Interviewer: The target is a hemerythrin-like domain-containing protein from unclassified Betaproteobacteria, and the chain shown may be only one domain of it. Target sequence: MAEFFWTDDLCTGSPLIDEDHRRLIAYVNALFEAMETAGPSDAMREAMSDLVQYTREHFGREEAEMERVRYVASLAHKSEHTNLMRQIVALKEMLESGGKINVPAVEAFLSEWLREHIVRSDSKLAAALERGARAV
The binder is a 74-residue minibinder. Starting sequence: MSIAERLLRAAEELYRRLEEAVEEEDEEAIETIRSKMLFVKYLMAIIGDPSEEDEEVMERFERLYRRYLRRARQ

Modelled complex:
């Protein structure tokens, strides 16, 4: 059974962001379980829809924080959110297409999708949030 | 249009943008394109039990991806 584990290299140091990321991982793992136990099913579609909805909410919270602190890389970070959202929506469309799905490939996609946002983007944002709070 | 064909078209557009970014030495654009191309590769791999038509599209994508790797190294 595939599972994406929380590891120390995912920690940003922002309790708010780290809590959101732990929840995001839980949604991804729920989708992994649904795909492996139920296959193409209402359970899988529900898990996928839940993941997309939570992703939108999480990105919205980050963008509100970026606006509050006038994050210098705000445009680039928002662009990454738009791209990541398109990718997860594309995955949703593929899972709902009725075609046969390479489950290990979906798991690889989602693992890389999580790492792209969590490791590459949000560590920088978390550091900027702390600096912005001190500078105000 | 099939999912595989849409993915190949996206990859072709990314490759054209890469050529411009390399010419302009735009490192930020190159990194963005690298990220997007990687996810096209992952999405293409998700297609299970591809049709004969999909296999032809996937082979074209594989050739494009190899050209992309060589070009992006610059």
């Amino acid at each position: 059974m595939a599972e994406f584990f929380w590891t120390d290299d995912l920690c940003t140091g922002s309790p708010l962001i780290d809590e959101d990321h732990r929840r995001l991982i839980a949604y991804v793992n729920a989708l992994f379980e649904a795909m492996e136990t139920a296959g193409p099913s209402d359970a899988m579609r529900e898990a996928m829809s839940d993941l997309v909805q939570y992703t939108r909410e999480h990105f919205g919270r980050e963008e509100a924080e970026m606006e509050r602190v006038r994050y210098v890389a705000s445009l680039a970070h928002k662009s990454e959110h738009t791209n990541l959202m398109r990718q997860i929506v594309a995955l949703k469309e593929m899972l709902e297409s009725g075609g046969k799905i390479n489950v290990p490939a979906v798991e690889a996609f989602l693992s890389e999708w999580l790492r792209e946002h969590i490791v590459r983007s949000d560590s920088k944002l978390a550091a900027a949030l702390e600096r912005g709070a001190r500078a105000v | 249009m099939s999912i595989a064909e849409r993915l190949l078209r996206a990859a072709e557009e990314l490759y054209r943008r890469l050529e411009e970014a390399v010419e302009e030495e735009d490192e930020e654009a190159i990194e963005t394109i690298r990220s997007k191309m990687l996810f096209v590769k992952y999405l293409m791999a998700i297609i299970g039990d591809p049709s004969e038509e999909d296999e032809e599209v996937m082979e074209r994508f594989e050739r494009l991806y190899r050209r992309y790797l060589r070009r992006a190294r610059q």
Where on the target does it sit?

Designer: On a mostly helical surface. The target's helices supply N83, R86, Q87, A90, L91, M94, S97, A105, V106, F109 and E112, and a loop between them adds K100, I101 and N102. So there is a greasy strip around M94, V106 and F109, with polar and positively charged residues beside it. The binder covers it mainly with its second helix and the loop that follows. Every structure and binding outcome here is a computed estimate, read from predicted interfaces; none has been measured.

Interviewer: I'm planning to introduce T32S on the binder's second helix. What happens to binding?

Designer: T32 has no steady contact with the target. Predicted binding stays about where it is, so the starting design remains the running best. S32 has no steady contact either. The likely reason is that a small polar residue replaces another away from the interface.

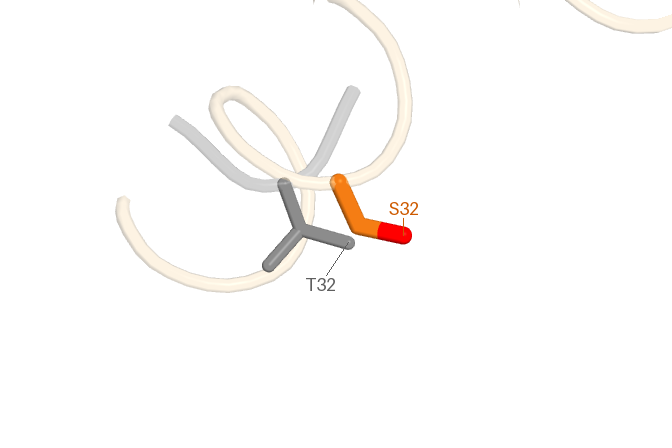
T32S on the binder, with the old side chain in gray and the new one in orange; no target residue is close enough to be drawn. In every panel, a dashed line is a polar contact in that particular model; only those that persist from model to model count as bonds in the text.

Interviewer: Should the triple substitution E31W, F39Q, L43W be avoided?

Designer: All three sit on helix 2. E31 forms a salt bridge with the target's R120, F39 packs against Q87 and F109, and L43 rests on M94. Yes, avoid it: binding is predicted to drop. W31 now lies against R120 without the salt bridge, and Q39 hydrogen-bonds to Q87 but loses F109. W43 gains Q87, A90, L91 and F109, yet elsewhere I3 loses M94, and I46 loses I101 and its backbone hydrogen bond with N102. My inference is that the large new side chain disturbs its neighbors, though the three changes can't be separated.

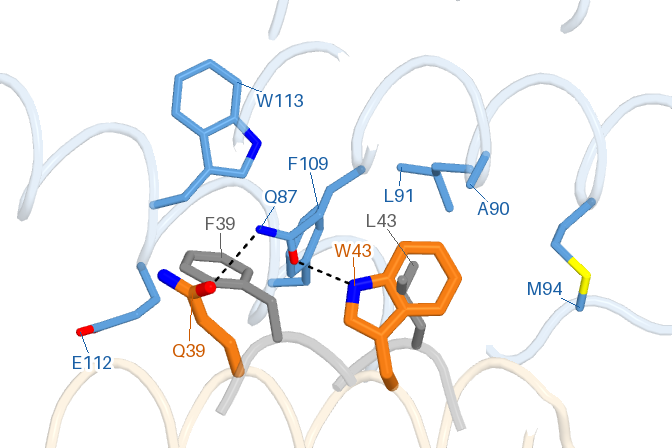
L43W and F39Q on the binder, near target residues Q87, A90, L91, M94 and F109.

Interviewer: Does Y42H leave the binding affinity intact?

Designer: Y42, on helix 2, packs against A108, F109 and E112 in the running best. Yes, predicted affinity is about the same, and the running best stands. H42 keeps only F109. I3 lets go of M94, while D49 gains a salt bridge with K100. A plausible reading is that another polar aromatic ring still suits F109, with the gain and losses roughly cancelling.

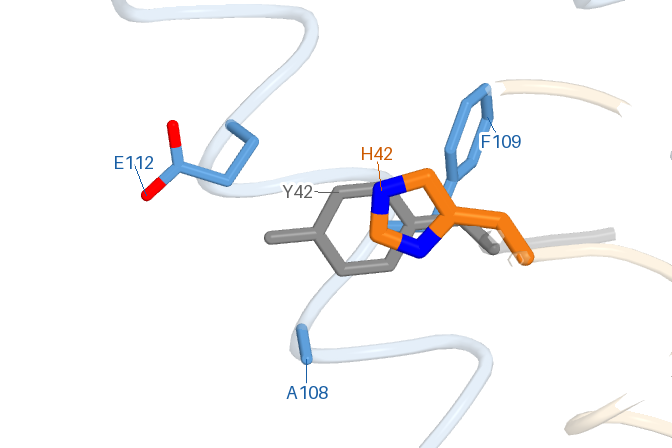
Y42H on the binder, facing target residues A108, F109 and E112.

Interviewer: Relative to the running best, is the Y42F variant a tighter or a looser binder?

Designer: The same tyrosine is replaced, with the same three neighbors, and this time only its hydroxyl goes. Looser, by prediction. F42 holds on to F109 but not A108 or E112. H42 had that same single contact without the penalty, so packing alone doesn't explain the result. Losing a polar group near E112 may matter.

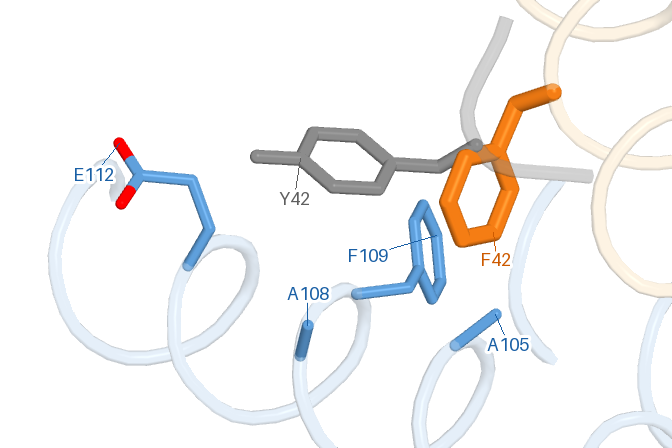
Y42F on the binder, with target residues A105, A108, F109 and E112.

Interviewer: I'm planning to introduce F39H, Y42M and G48E together. What happens to binding?

Designer: F39 packs on Q87 and F109, Y42 on A108, F109 and E112, and G48, in the loop, shares a backbone hydrogen bond with K100. Predicted binding falls sharply. The model finds no placement it trusts, so there are no new contacts to read. Two residues that meet F109 change at once, which may be part of it, but nothing singles out one substitution.

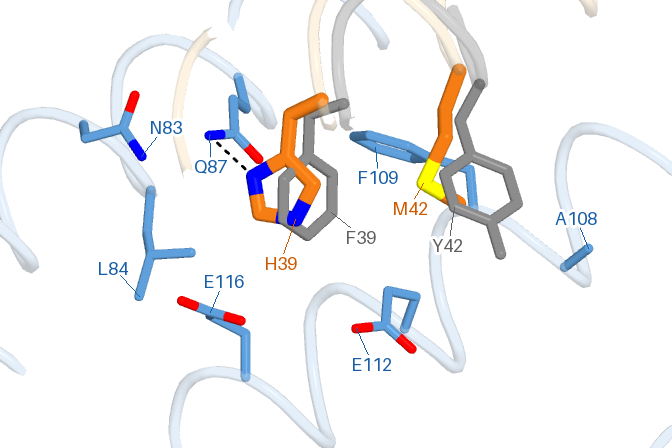
F39H and Y42M on the binder, near target residues N83, Q87, A108, F109 and E112.

Interviewer: Should L43N, I46T, D49V be avoided?

Designer: L43 touches M94. I46 reaches M94, I101, A105 and V106 and pairs backbone to backbone with N102. D49, in the loop, packs against K100. Yes: the predicted loss is large, and the variant's position on the target is unreliable. The probable reason is that two greasy side chains turn polar against a greasy strip, while an acid near a lysine disappears. How much each contributes is unknown.

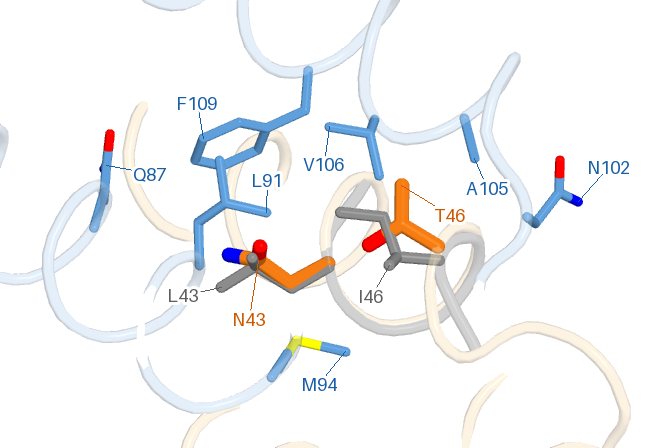
I46T and L43N, with the variant laid onto the earlier design's pose, near target residues M94, N102, A105, V106 and F109.

Interviewer: Does the combination I3L, Y42F, A45G leave affinity intact?

Designer: I3, on helix 1, packs on M94; Y42 has its three contacts; and A45's backbone hydrogen-bonds to N102. No, predicted affinity drops a long way, again without a dependable pose. Y42F was unfavorable alone, but by less, so something else here seems to add to the damage. Glycine tends to loosen a helix, which makes A45G a suspect, not a proven cause.

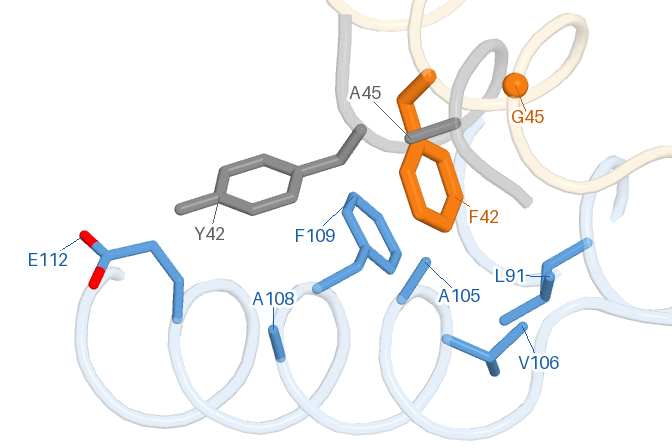
Y42F and A45G on the binder, near target residues L91, A105, V106, A108, F109 and E112.

Interviewer: Relative to the running best, is the E28D variant tighter or looser?

Designer: E28 is on helix 2 and makes no steady contact with the target. Neither: predicted affinity matches the running best. D28 makes no steady contact either. The charge is kept on a slightly shorter side chain, at a spot that seems to lie outside the interface.

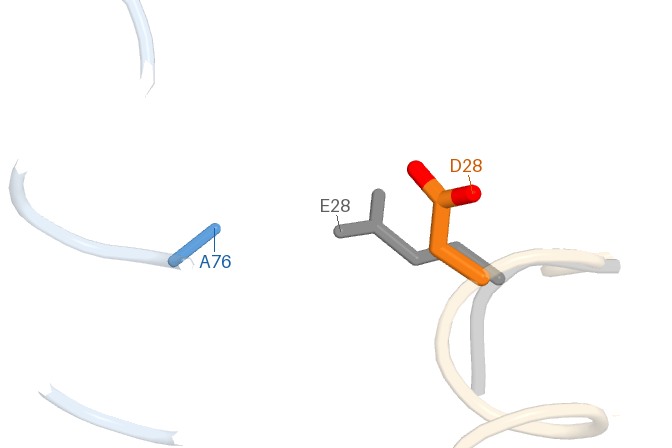
E28D on the binder, with A76 the only target residue drawn.

Interviewer: I'm planning to introduce F39L, L43I and I47E. What happens to binding?

Designer: F39 packs on Q87 and F109, L43 on M94, and I47, at the start of the loop, just grazes M94 and K100. Binding is predicted to decrease greatly, and the new interface can't be modelled with confidence. The first two substitutions stay greasy, while the third sets a charge beside M94. That makes I47E a reasonable suspect, but the trio was only tried together.

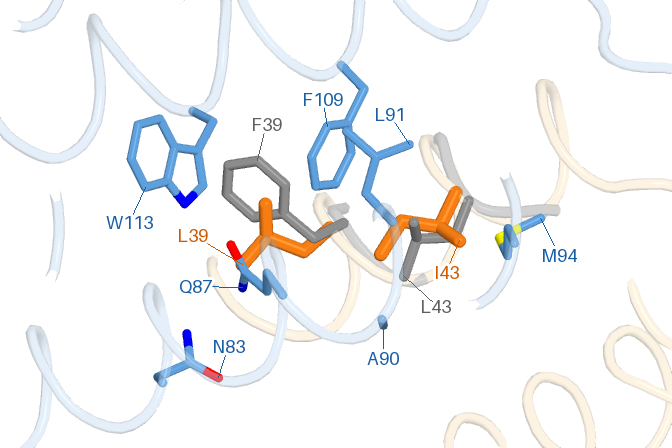
F39L and L43I, with the variant laid onto the earlier design's pose, near target residues Q87, A90, L91, M94 and F109.

Interviewer: Should I3E be avoided?

Designer: I3 packs on M94 from helix 1, so this swaps a greasy contact for a negative charge. No, it is predicted to improve binding plainly, and I3E is carried forward in the new running best. E3 only brushes M94. D49 gains a salt bridge with K100, while Y42 gives up A108 and E112 and keeps F109. The contacts don't fully explain the gain, since that same salt bridge appeared with Y42H and brought no net benefit.

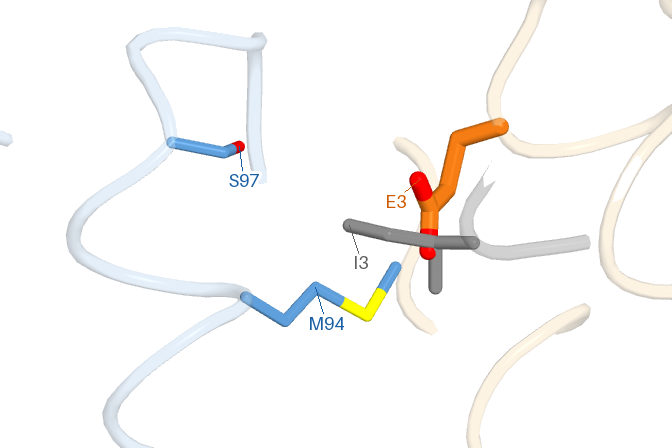
I3E on the binder, near target residues M94 and S97.

Interviewer: On that background, does Y42K, I46F, D49E leave affinity intact?

Designer: Y42 now packs only on F109. I46 covers M94, I101, A105 and V106 and pairs with N102 through the backbone, and D49 both packs on K100 and forms a salt bridge with it. Yes, affinity is predicted to be about unchanged, so the running best stays. K42 scarcely meets F109. F46 trades I101 for L91 and F109 and keeps the backbone pairing, and E49 keeps both links to K100. Greasy replaces greasy and acid replaces acid, which probably preserves most of what matters.

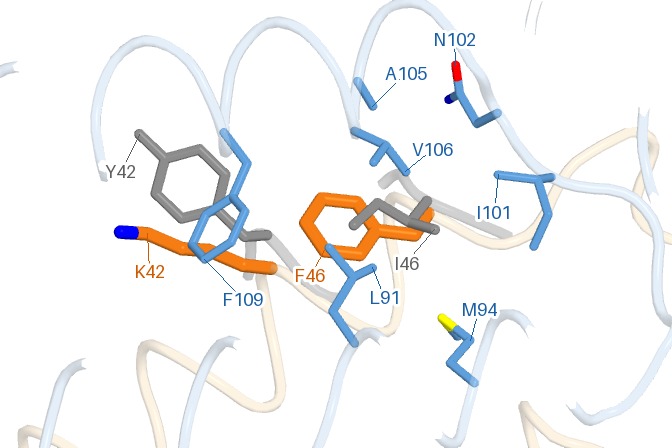
I46F and Y42K on the binder, near target residues L91, M94, I101, A105, V106 and F109.

Interviewer: Relative to the running best, is the E3T, Y42F, D49A variant tighter or looser?

Designer: E3 skims M94, Y42 packs on F109, and D49 holds K100 by packing and a salt bridge. Much looser, by prediction, with no pose worth interpreting. Two negative charges vanish, one of them paired with K100, and Y42F was already unfavorable on the starting design. Any of these could contribute.

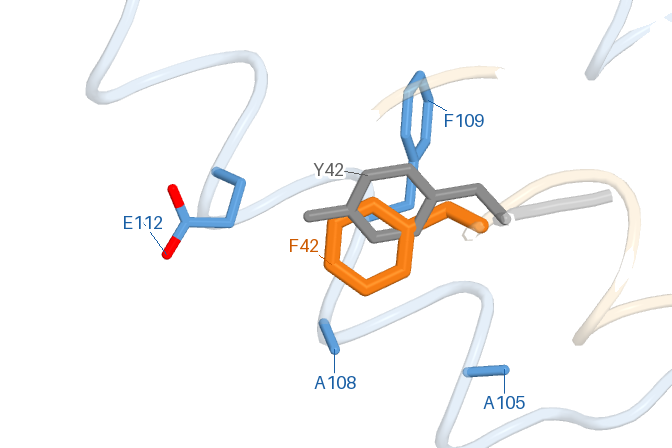
Y42F on the binder, near target residues A105, A108, F109 and E112.

Interviewer: I'm planning to introduce E3D, F39M and L43I. What happens to binding?

Designer: E3 lightly touches M94, F39 packs on Q87, A90 and F109, and L43 rests on M94. Predicted binding decreases severely, and the model can't place the variant securely. All three swaps keep the general character of the side chain, so charge and polarity don't explain this. Shape may matter, and L43I has now appeared in two failing groups, though never alone.

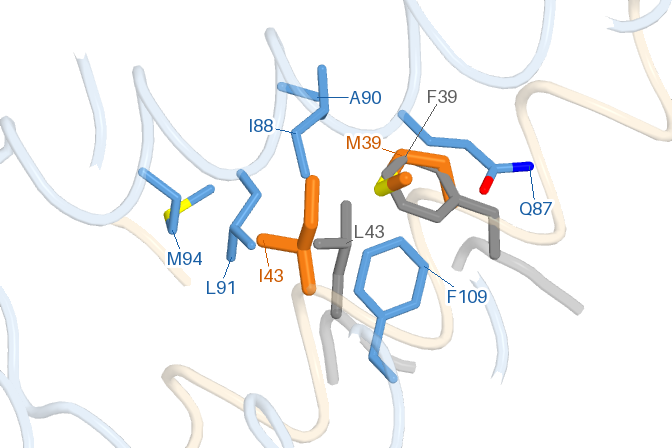
F39M and L43I on the binder, near target residues Q87, A90, L91, M94 and F109.

Interviewer: Should T32S be avoided on this newer background?

Designer: T32 still has no steady contact with the target. Not necessarily; it is predicted to be neutral, as it was on the starting design. S32 touches nothing consistently either, which fits a position away from the interface.

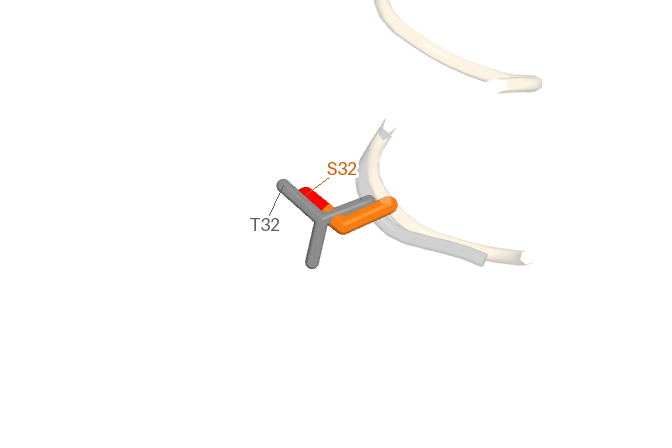
T32S on the I3E background, with no target residue close enough to be drawn.

Interviewer: Does S35L, A45D, I47D leave affinity intact?

Designer: S35 grazes N83 and Q87 from helix 2, A45 gives N102 a backbone hydrogen bond, and I47 now packs on M94. No, affinity is predicted to drop heavily, and no trustworthy pose emerges. An acid at position 47 would again put charge beside greasy M94, a likely problem, but the other two substitutions can't be cleared.

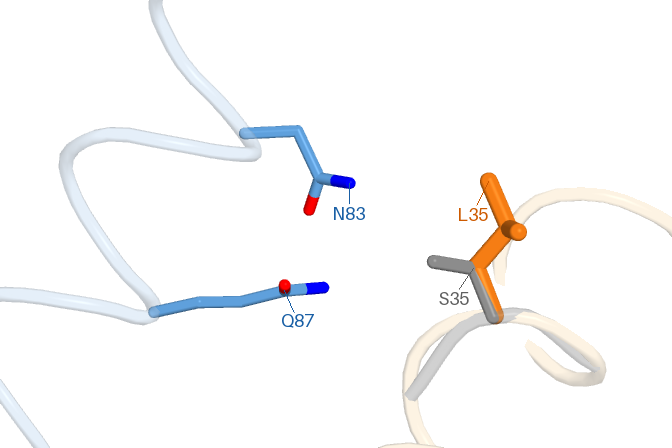
S35L, with the variant laid onto the earlier design's pose, near target residues N83 and Q87.

Interviewer: Relative to the running best, is the F39L, Y42R, A45R variant tighter or looser?

Designer: F39 packs on Q87, A90 and F109, Y42 on F109, and A45 offers its backbone to N102. Tighter, by a plain predicted margin, so all three join I3E in the running best. L39 keeps its contacts and adds R86. R42 stays on F109 and hydrogen-bonds to Q87, and R45 retains the backbone bond. L43 shifts from M94 to A90, and I46 gains F109. Arginine's long, polar side chain plausibly lets position 42 do two jobs, but the credit belongs to the trio.

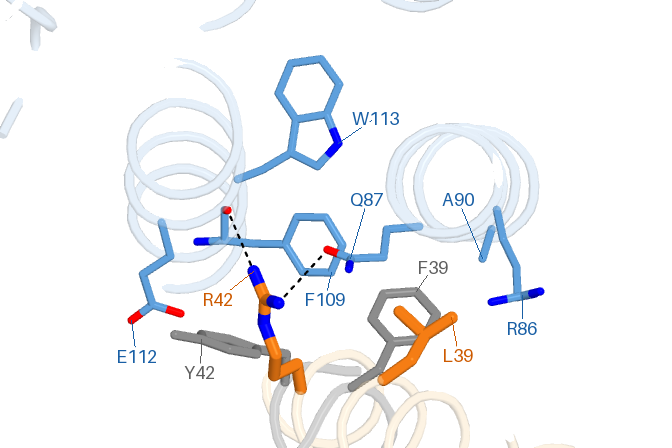
F39L and Y42R on the binder, near target residues R86, Q87, A90, F109 and E112.

Interviewer: I'm planning to introduce K36E, R42H and R45D. What happens to binding?

Designer: K36 lies along R86 despite their like charges, R42 has Q87 and F109, and R45 keeps its backbone bond to N102. Predicted binding decreases. E36 hardly meets R86, so the opposite charge earns no salt bridge in the model. H42 loses Q87, while D45 keeps the backbone bond. S35 gains a hydrogen bond to N83, but L39 loses R86 and I46 loses F109. The lost contacts outnumber the gain, which probably explains the direction.

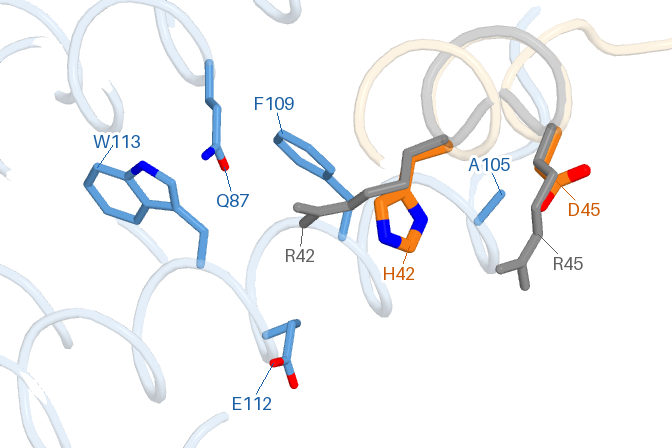
R42H and R45D on the binder, near target residues Q87, A105, F109 and E112.

Interviewer: Should K36E, L39F, K41R be avoided?

Designer: K36 packs on R86, L39 on R86, Q87, A90 and F109, and K41 has no steady contact. Yes, binding is predicted to drop far. F39 meets the same four residues, E36 again barely reaches R86, and R41 touches nothing steadily. Nearby, R42 loses its hydrogen bond to Q87, I47 loses M94, and L43 swaps A90 for M94. The bulkier ring may crowd its neighbors, but these contacts don't account for so large a fall.

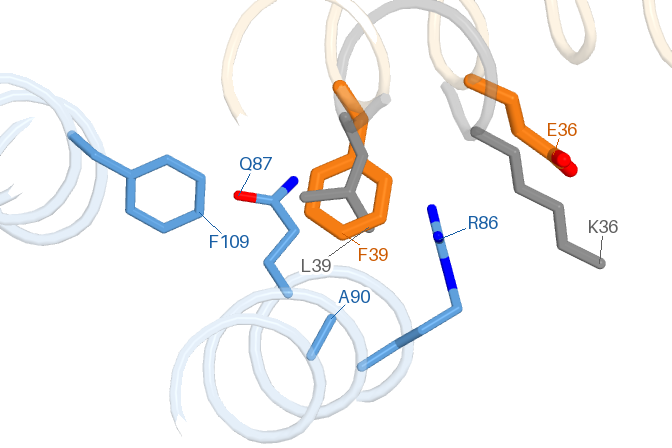
L39F and K36E on the binder, near target residues R86, Q87, A90 and F109.

Interviewer: Does L39F, R42H, I47L leave affinity intact?

Designer: L39 has its four contacts, R42 has Q87 and F109, and I47 packs on M94. No, predicted affinity drops far. F39 loses R86, H42 swaps Q87 for a hydrogen bond to E112, and L47 stays on M94. K36 also loses R86, I46 loses F109, and L43 moves from A90 to M94. Weaker coverage around R86 and Q87 is a fair inference, with no single culprit.

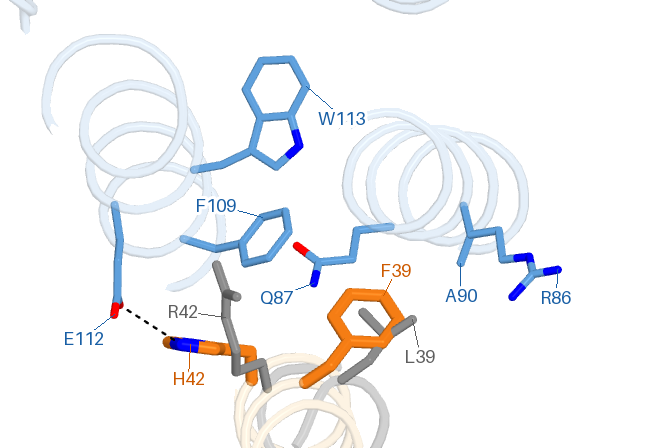
L39F and R42H on the binder, near target residues R86, Q87, A90, F109 and E112.

Interviewer: Which design stands as the overall best?

Designer: The one carrying I3E, F39L, Y42R and A45R, predicted to bind far better than the start. Final sequence: MSEAERLLRAAEELYRRLEEAVEEEDEEAIETIRSKMLLVKRLMRIIGDPSEEDEEVMERFERLYRRYLRRARQ

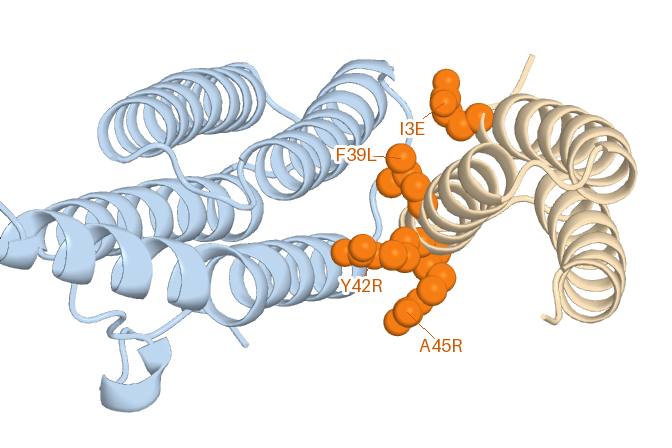
The whole final complex, with the target in pale blue, the binder in pale orange, and the side chains that differ from the start as orange spheres.

Interviewer: So what does this target want from a binder?

Designer: The predictions favor a greasy core on helix 2. Position 39 wants a greasy side chain: leucine belongs to the best design, and bringing phenylalanine back fails in two groups. Leucine at 43 and isoleucine at 46 are worth keeping, although phenylalanine at 46 is tolerated in one neutral group. Isoleucine at 47 covers M94, and both groups that put an acid there fail badly.

Around that core, polarity helps. Position 42 meets F109 but seems to want a polar group too: histidine alone is neutral, arginine sits in the best trio, and phenylalanine alone is unfavorable. Position 49 favors an acid facing K100, and glutamate at 3 is the one gain isolated to a single substitution. At 36, lysine looks safer than glutamate, even beside R86.

Position 45 serves N102 through its backbone, so alanine and arginine both fit, while glycine and aspartate appear only in losing groups. G48 also works through its backbone and is best left alone. Positions 28 and 32 accept small, conservative changes but offer little to gain. Most failures came in groups, so the blame at any one position remains tentative.